Engineer: An arginine in a loop of the target, a DUF4123 domain-containing protein, sits where a helix of our 63-residue minibinder gives way to a short strand.

The target sequence is: MPALRRRRRRTTVEPHMRTWYQFAVIDCAVDPTYLSTLQHHAAASDLEIRSLFEHQPEAEHVAASPWLIELPIGAVHPGLDTWLAQLGRTAAGATRLASEVPFDELFTHLEQQLDVELPDGSLALMRFYDARAWLRYMEVLTLAQQLELLGPILEWQVMALGQHWTLSRDEARKLQEAADAAADT

The starting binder is: MFKVEDILKKYEGLSPEEKEKKFKLMFQPKDLYLSDPKAIENFWEFKKLVDILDKEENKKFFK

Analyst: All structures and binding effects here are computed rather than measured, so they may be mistaken. That arginine is Arg127, and the binder's strand pairs with the target strand just before it. Each design is compared with the template, the best so far. Swapped residues are always the binder's, and the partners they touch are the target's.

Engineer: What about Tyr11 to His with Phe27 to Asp?

Analyst: Tyr11, in the first helix, hydrogen-bonds to Glu139 and touches Val140. Phe27, on the strand, rests against Val116, Met126 and Tyr137. The design comes out far behind in the prediction, with no reliable placement on the target. Burying a charge is probably costly, though either swap could be responsible.

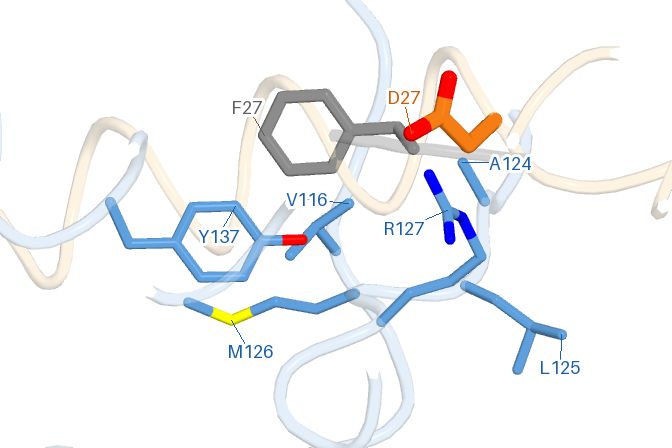
Binder Phe27 to Asp, overlaid on the earlier pose near Val116, Met126 and Tyr137, with the old side chain gray, the new orange and target residues blue. Only one of the repeated predictions is pictured each time, with dashes for its possible hydrogen bonds; the description keeps to bonds found in a majority of the models.

Engineer: And Tyr11 to Phe with Phe27 to Ile?

Analyst: The same contacts are at stake, and this also falls far behind. Its placement is again uncertain. Hydrophobicity alone seems insufficient: the tyrosine hydroxyl, the ring at 27, or both may matter.

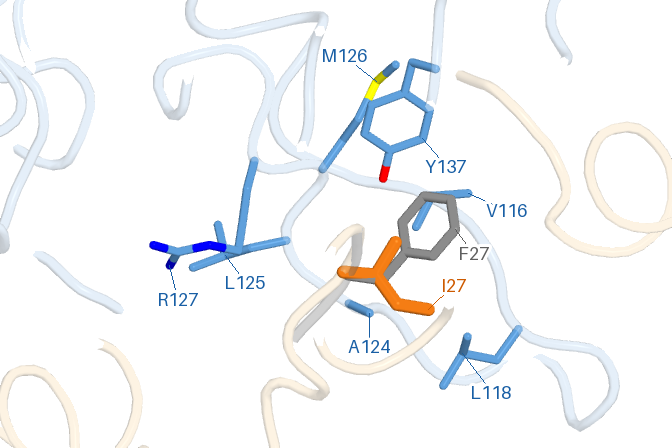
Binder Phe27 to Ile, near target Val116, Met126 and Tyr137.

Engineer: How do Gln28 to Met, Trp44 to Tyr and Glu57 to Asp fare?

Analyst: Gln28 pairs its backbone with Leu125. In the third helix, Trp44 touches Ala29 and Ala64, while Glu57 grazes Arg136. The prediction puts this design ahead, making it the template. Met28 adds packing against Leu125 and Arg127, Tyr44 meets Ala29 and Pro32, and Asp57 forms a salt bridge with Arg136. Any of these could contribute.

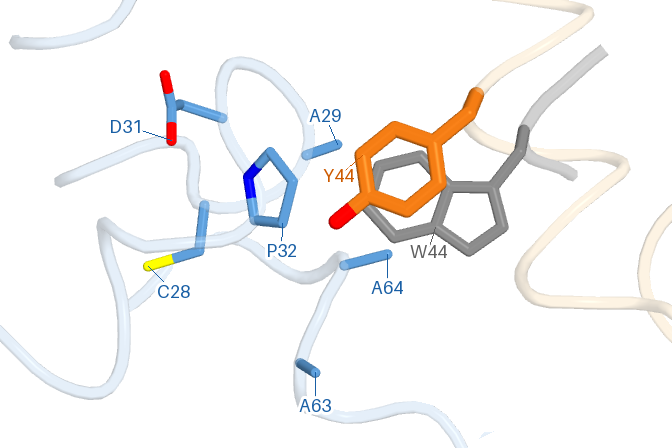
Binder Trp44 to Tyr, near target Ala29, Pro32 and Ala64.

Engineer: What about Met28 to Ile with Tyr44 to Arg?

Analyst: These replace the side chains on Leu125 and Arg127, and on Ala29 and Pro32. The result is level, so the template stays. Ile28 retains the backbone pairing and Arg127, and Arg44 still reaches Pro32, which may be enough.

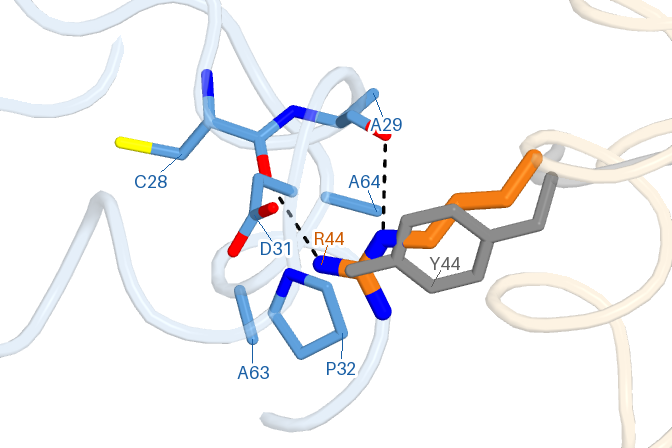
Binder Tyr44 to Arg, near target Ala29 and Pro32.

Engineer: And Phe2 to Trp with Tyr33 to Ile?

Analyst: Both sit in loops. Phe2 pairs its backbone with Glu117 and touches Met126, Gln145 and Glu148, while Tyr33 has no lasting contact in this template. The design comes out ahead, and both swaps carry forward. Trp2 additionally reaches Val116 and Leu149 and hydrogen-bonds to Gln113. Ile33 lies against Glu58, His61 and Leu125. The larger indole plausibly fills its pocket better, but its share cannot be separated from Ile33's.

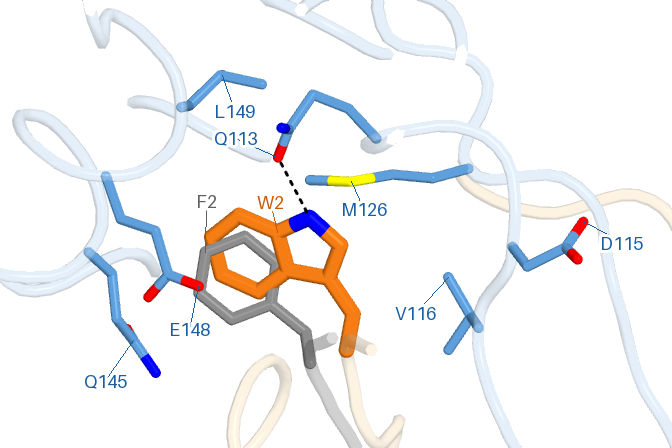
Binder Phe2 to Trp, near target Gln113, Val116, Met126 and Leu149.

Engineer: What happens with Tyr11 to Asn and Val50 to Asp?

Analyst: Tyr11 holds Glu139 and Val140, and Val50, in the third helix, leans on Arg132. This one lands behind the template. Asn11 only brushes Val140, and Asp50 finds no stable partner despite the nearby arginine. Asparagine is probably too short to replace tyrosine, though the lost packing at 50 may also count.

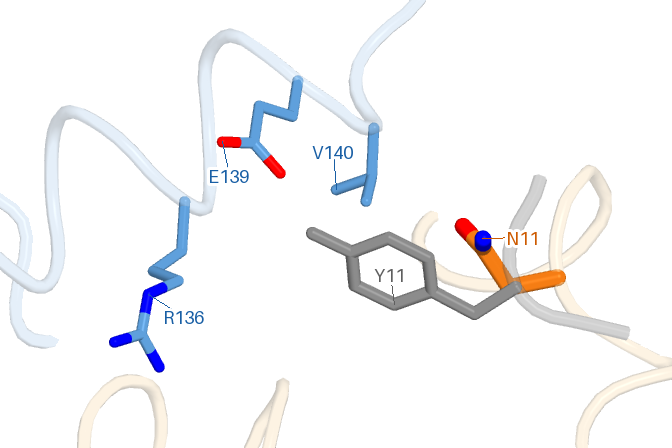
Binder Tyr11 to Asn, near target Glu139 and Val140.

Engineer: How about Met28 to Ser with Ile33 to Phe?

Analyst: Met28 pairs with Leu125 and touches Arg127, while Ile33 covers Glu58, His61 and Leu125. The prediction is about even, and neither swap is kept. Ser28 preserves the pairing and hydrogen-bonds to Arg127, and Phe33 adds Phe53. At 28, the backbone may matter more than the side chain.

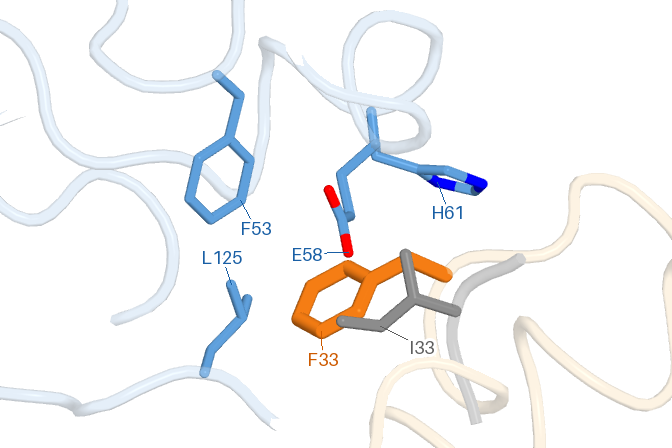
Binder Ile33 to Phe, near target Phe53, Glu58, His61 and Leu125.

Engineer: And Lys30 to Arg, Ile40 to Glu and Phe62 to Gln?

Analyst: Lys30, in a loop, forms salt bridges with Glu58 and Asp115. In the third helix, Ile40 skims His61 and Ala64, and Phe62 touches Leu161. The design draws level, leaving the template in place. Arg30 keeps the bridges and hydrogen-bonds to Gln56, Glu40 meets His61, and Gln62 loses Leu161. Either positive side chain seems to suit that acidic patch.

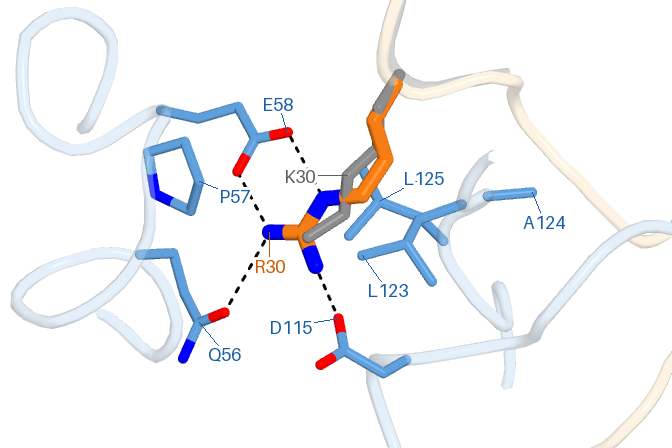
Binder Lys30 to Arg, near target Gln56, Glu58 and Asp115.

Engineer: What about Phe43 to Val with Lys47 to Tyr?

Analyst: Both lie in the third helix. Phe43 touches Phe53, His61 and Ala64, and Lys47 touches Val30, close to the similarly charged Arg132. This comes out ahead in the prediction and becomes the template. Val43 retains only Ala64, while Tyr47 hydrogen-bonds to Asp27 and lies against Ala29, Val30 and Arg127. Trading repulsion for packing is a likely reason, although the smaller Val43 may contribute.

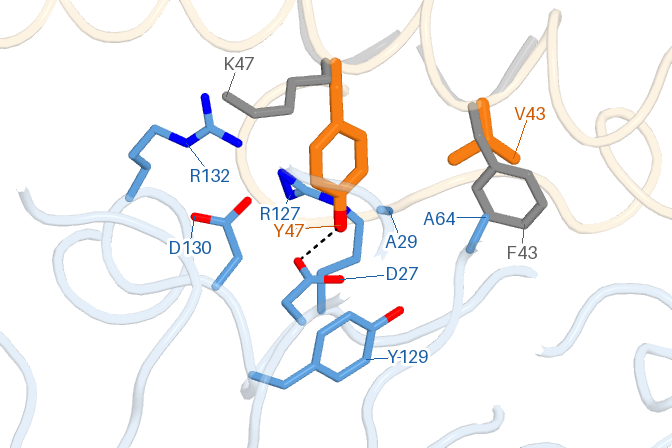
Binder Lys47 to Tyr and Phe43 to Val, near target Asp27, Ala64, Arg127 and Arg132.

Engineer: And Lys3 to Thr with Phe62 to Tyr?

Analyst: Lys3, in the opening loop, grazes Val116 and Glu117, and Phe62 rests on Leu161. The prediction hardly moves, so the template stands. Thr3 stays marginal and Tyr62 only brushes Leu161, suggesting that both positions are peripheral.

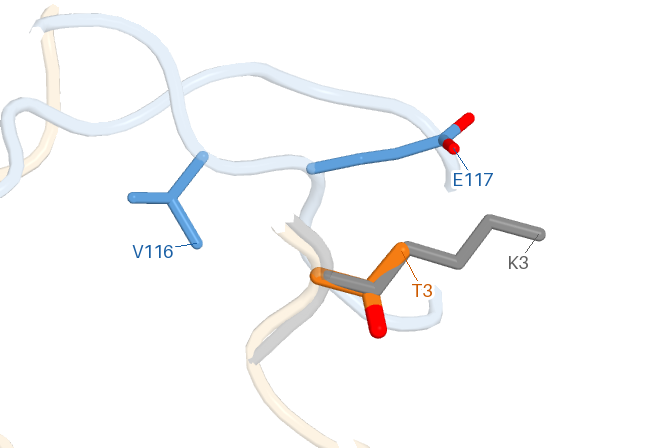
Binder Lys3 to Thr, near target Val116 and Glu117.

Engineer: How do Met26 to Leu, Ala39 to Pro and Phe62 to Tyr fare?

Analyst: Met26, ending the second helix, pairs its backbone with Arg127 and touches Arg136 and Tyr137. Ala39, in the third, meets His61, and Phe62 meets Leu161. It is roughly a tie, with nothing carried forward. Those contacts persist, while Leu26 adds Ala133 and Tyr62 adds Ala91. Leucine probably fits because it resembles methionine in size and hydrophobicity.

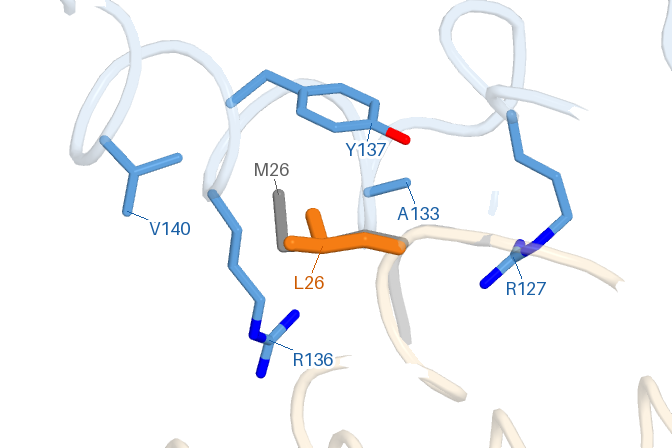
Binder Met26 to Leu, near target Ala133, Arg136 and Tyr137.

Engineer: What about Met28 to Ile with Asn58 to Gln?

Analyst: Met28 pairs with Leu125 and touches Arg127. Asn58, late in the third helix, hydrogen-bonds to Arg136 and touches Leu161. The design drops far behind. Ile28 keeps its contacts and adds packing on Leu125, whereas Gln58 loses its partners. Since Ile28 is tolerated in an earlier design, suspicion falls on the longer Gln58, but the accompanying residues differ.

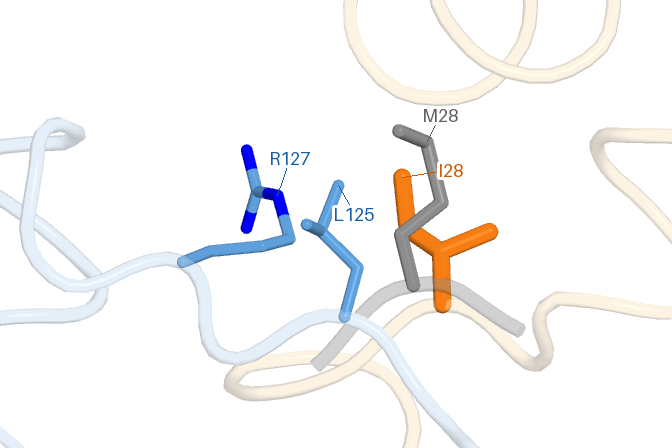
Binder Met28 to Ile, near target Leu125 and Arg127.

Engineer: And Met26 to Trp with Val43 to Tyr?

Analyst: Met26 sits against Arg136 and Tyr137 while pairing with Arg127, and Val43 touches Ala64. The prediction places this far behind. Trp26 adds Ala133 but loses the backbone pairing, while Tyr43 reaches Ala29 and hydrogen-bonds to Ala64's backbone. The extra bulk may push the binder out of register.

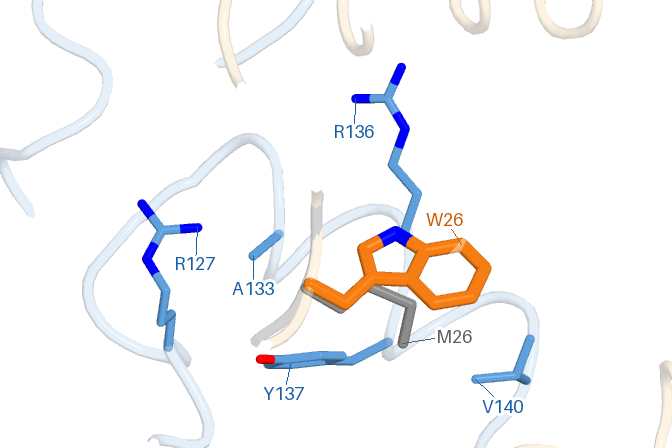
Binder Met26 to Trp, near target Arg127, Arg136 and Tyr137.

Engineer: What happens with Ser15 to Pro, Ala39 to Pro and Phe62 to Tyr?

Analyst: Ser15 is a loop residue without a regular partner, Ala39 touches His61, and Phe62 touches Leu161. This comes out level and is not adopted. Each replacement behaves like its predecessor, so the backbone apparently accommodates both prolines. Binder Asn58 loses Arg136 and Leu161 here without evident cost, so those contacts alone do not explain the Gln58 design's fall.

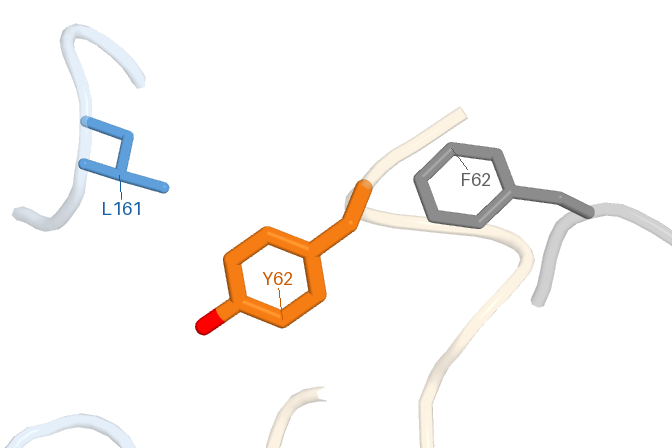
Binder Phe62 to Tyr near target Leu161, with the old binder overlaid on the new pose.

Engineer: How about Lys3 to Thr, Asn58 to Ile and Phe62 to Tyr?

Analyst: Lys3 skims Val116 and Glu117, Asn58 bonds to Arg136, and both Asn58 and Phe62 touch Leu161. The result is about even, and the template holds. Thr3 remains marginal, while Ile58 and Tyr62 rest on Leu161. The hydrogen bond from 58 again looks dispensable.

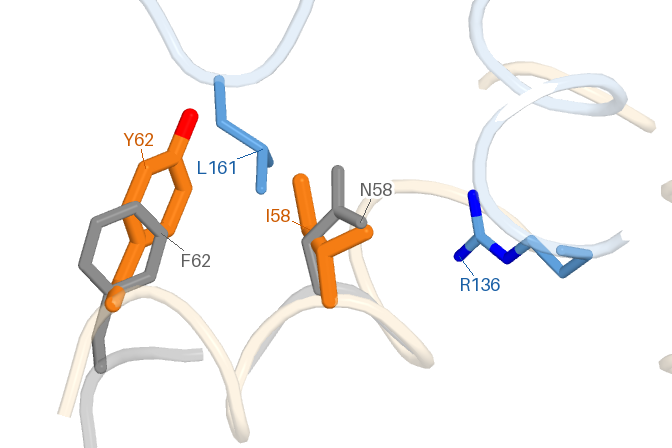
Binder Asn58 to Ile and Phe62 to Tyr, near target Arg136 and Leu161.

Engineer: And Lys3 to Asp, Leu25 to Asp and Tyr47 to Glu?

Analyst: Lys3 has only its glancing contacts. Leu25, in the second helix, touches Arg136 and makes a backbone hydrogen bond to Arg127. Tyr47 spans Asp27, Ala29, Val30 and Arg127. This comes out far behind. Asp3 changes little, Asp25 trades its contacts for a salt bridge with Arg136, and Glu47 disengages. Repulsion from target Asp27 and the missing ring are plausible causes, alongside the change at 25.

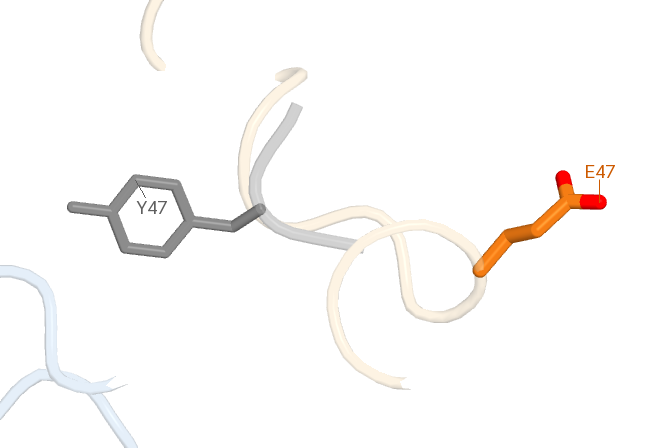
Binder Tyr47 to Glu, with the old binder overlaid on the new pose and no target residues drawn.

Engineer: What about Tyr47 to Val with Asp51 to Pro?

Analyst: Tyr47 covers that same patch, and Asp51, a helical turn along, forms a salt bridge with Arg132. The prediction leaves this far behind. Val47 keeps Ala29 and Val30 and gains a backbone hydrogen bond to Arg132, but loses Asp27 and Arg127. Pro51 touches Arg132 without the bridge. Those losses may combine with proline's tendency to distort a helix.

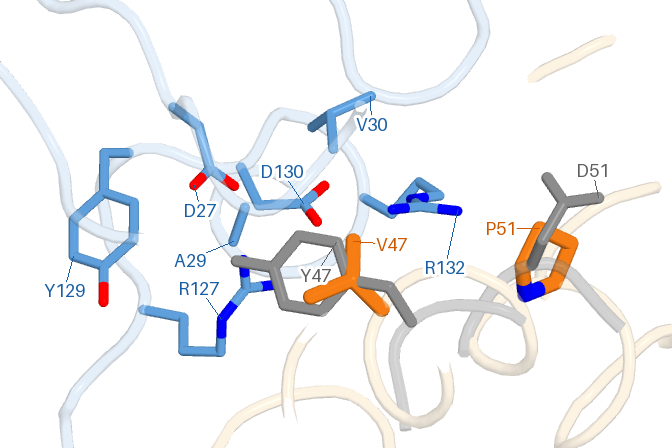
Binder Tyr47 to Val and Asp51 to Pro, near target Asp27, Arg127 and Arg132.

Engineer: Which design is best overall?

Analyst: The template carrying Trp2, Met28, Ile33, Val43, Tyr44, Tyr47 and Asp57 comes out far ahead of the start, with a confidently predicted interface.

Its sequence is: MWKVEDILKKYEGLSPEEKEKKFKLMFMPKDLILSDPKAIENVYEFYKLVDILDKEDNKKFFK

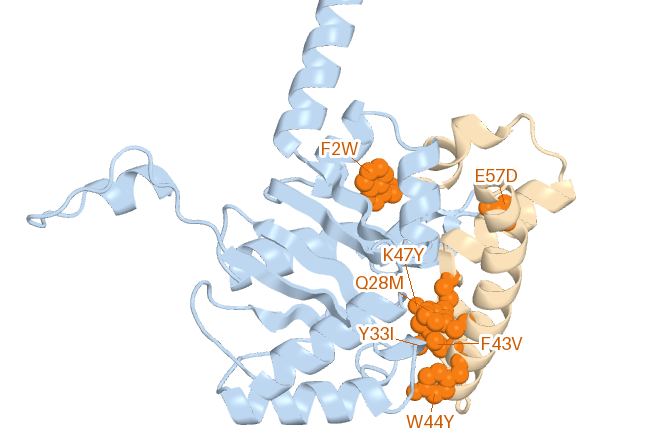
The final complex, with the target pale blue, the binder pale orange and side chains that differ from the start as orange spheres.

Engineer: What does this target want from a binder?

Analyst: The predictions favor backbone pairing with target Glu117, Leu123, Leu125 and Arg127, surrounded by well-fitted hydrophobic side chains. On the binder, that means a large aromatic at 2, methionine or leucine at 26, and Tyr11 and Phe27 retained together. They also favor tyrosine at 47 facing target Asp27, a positive charge at 30 between target Glu58 and Asp115, and acidic residues along the third helix facing target Arg132 and Arg136.

Binder positions 3, 15, 39 and 62 look tolerant. The predictions discourage acids at 25, 27, 47 or 50, a short side chain at 11, added bulk at 26 and 43 together, proline at 51, and Gln58 combined with Ile28. Because the swaps come in groups, each single-position preference remains an inference.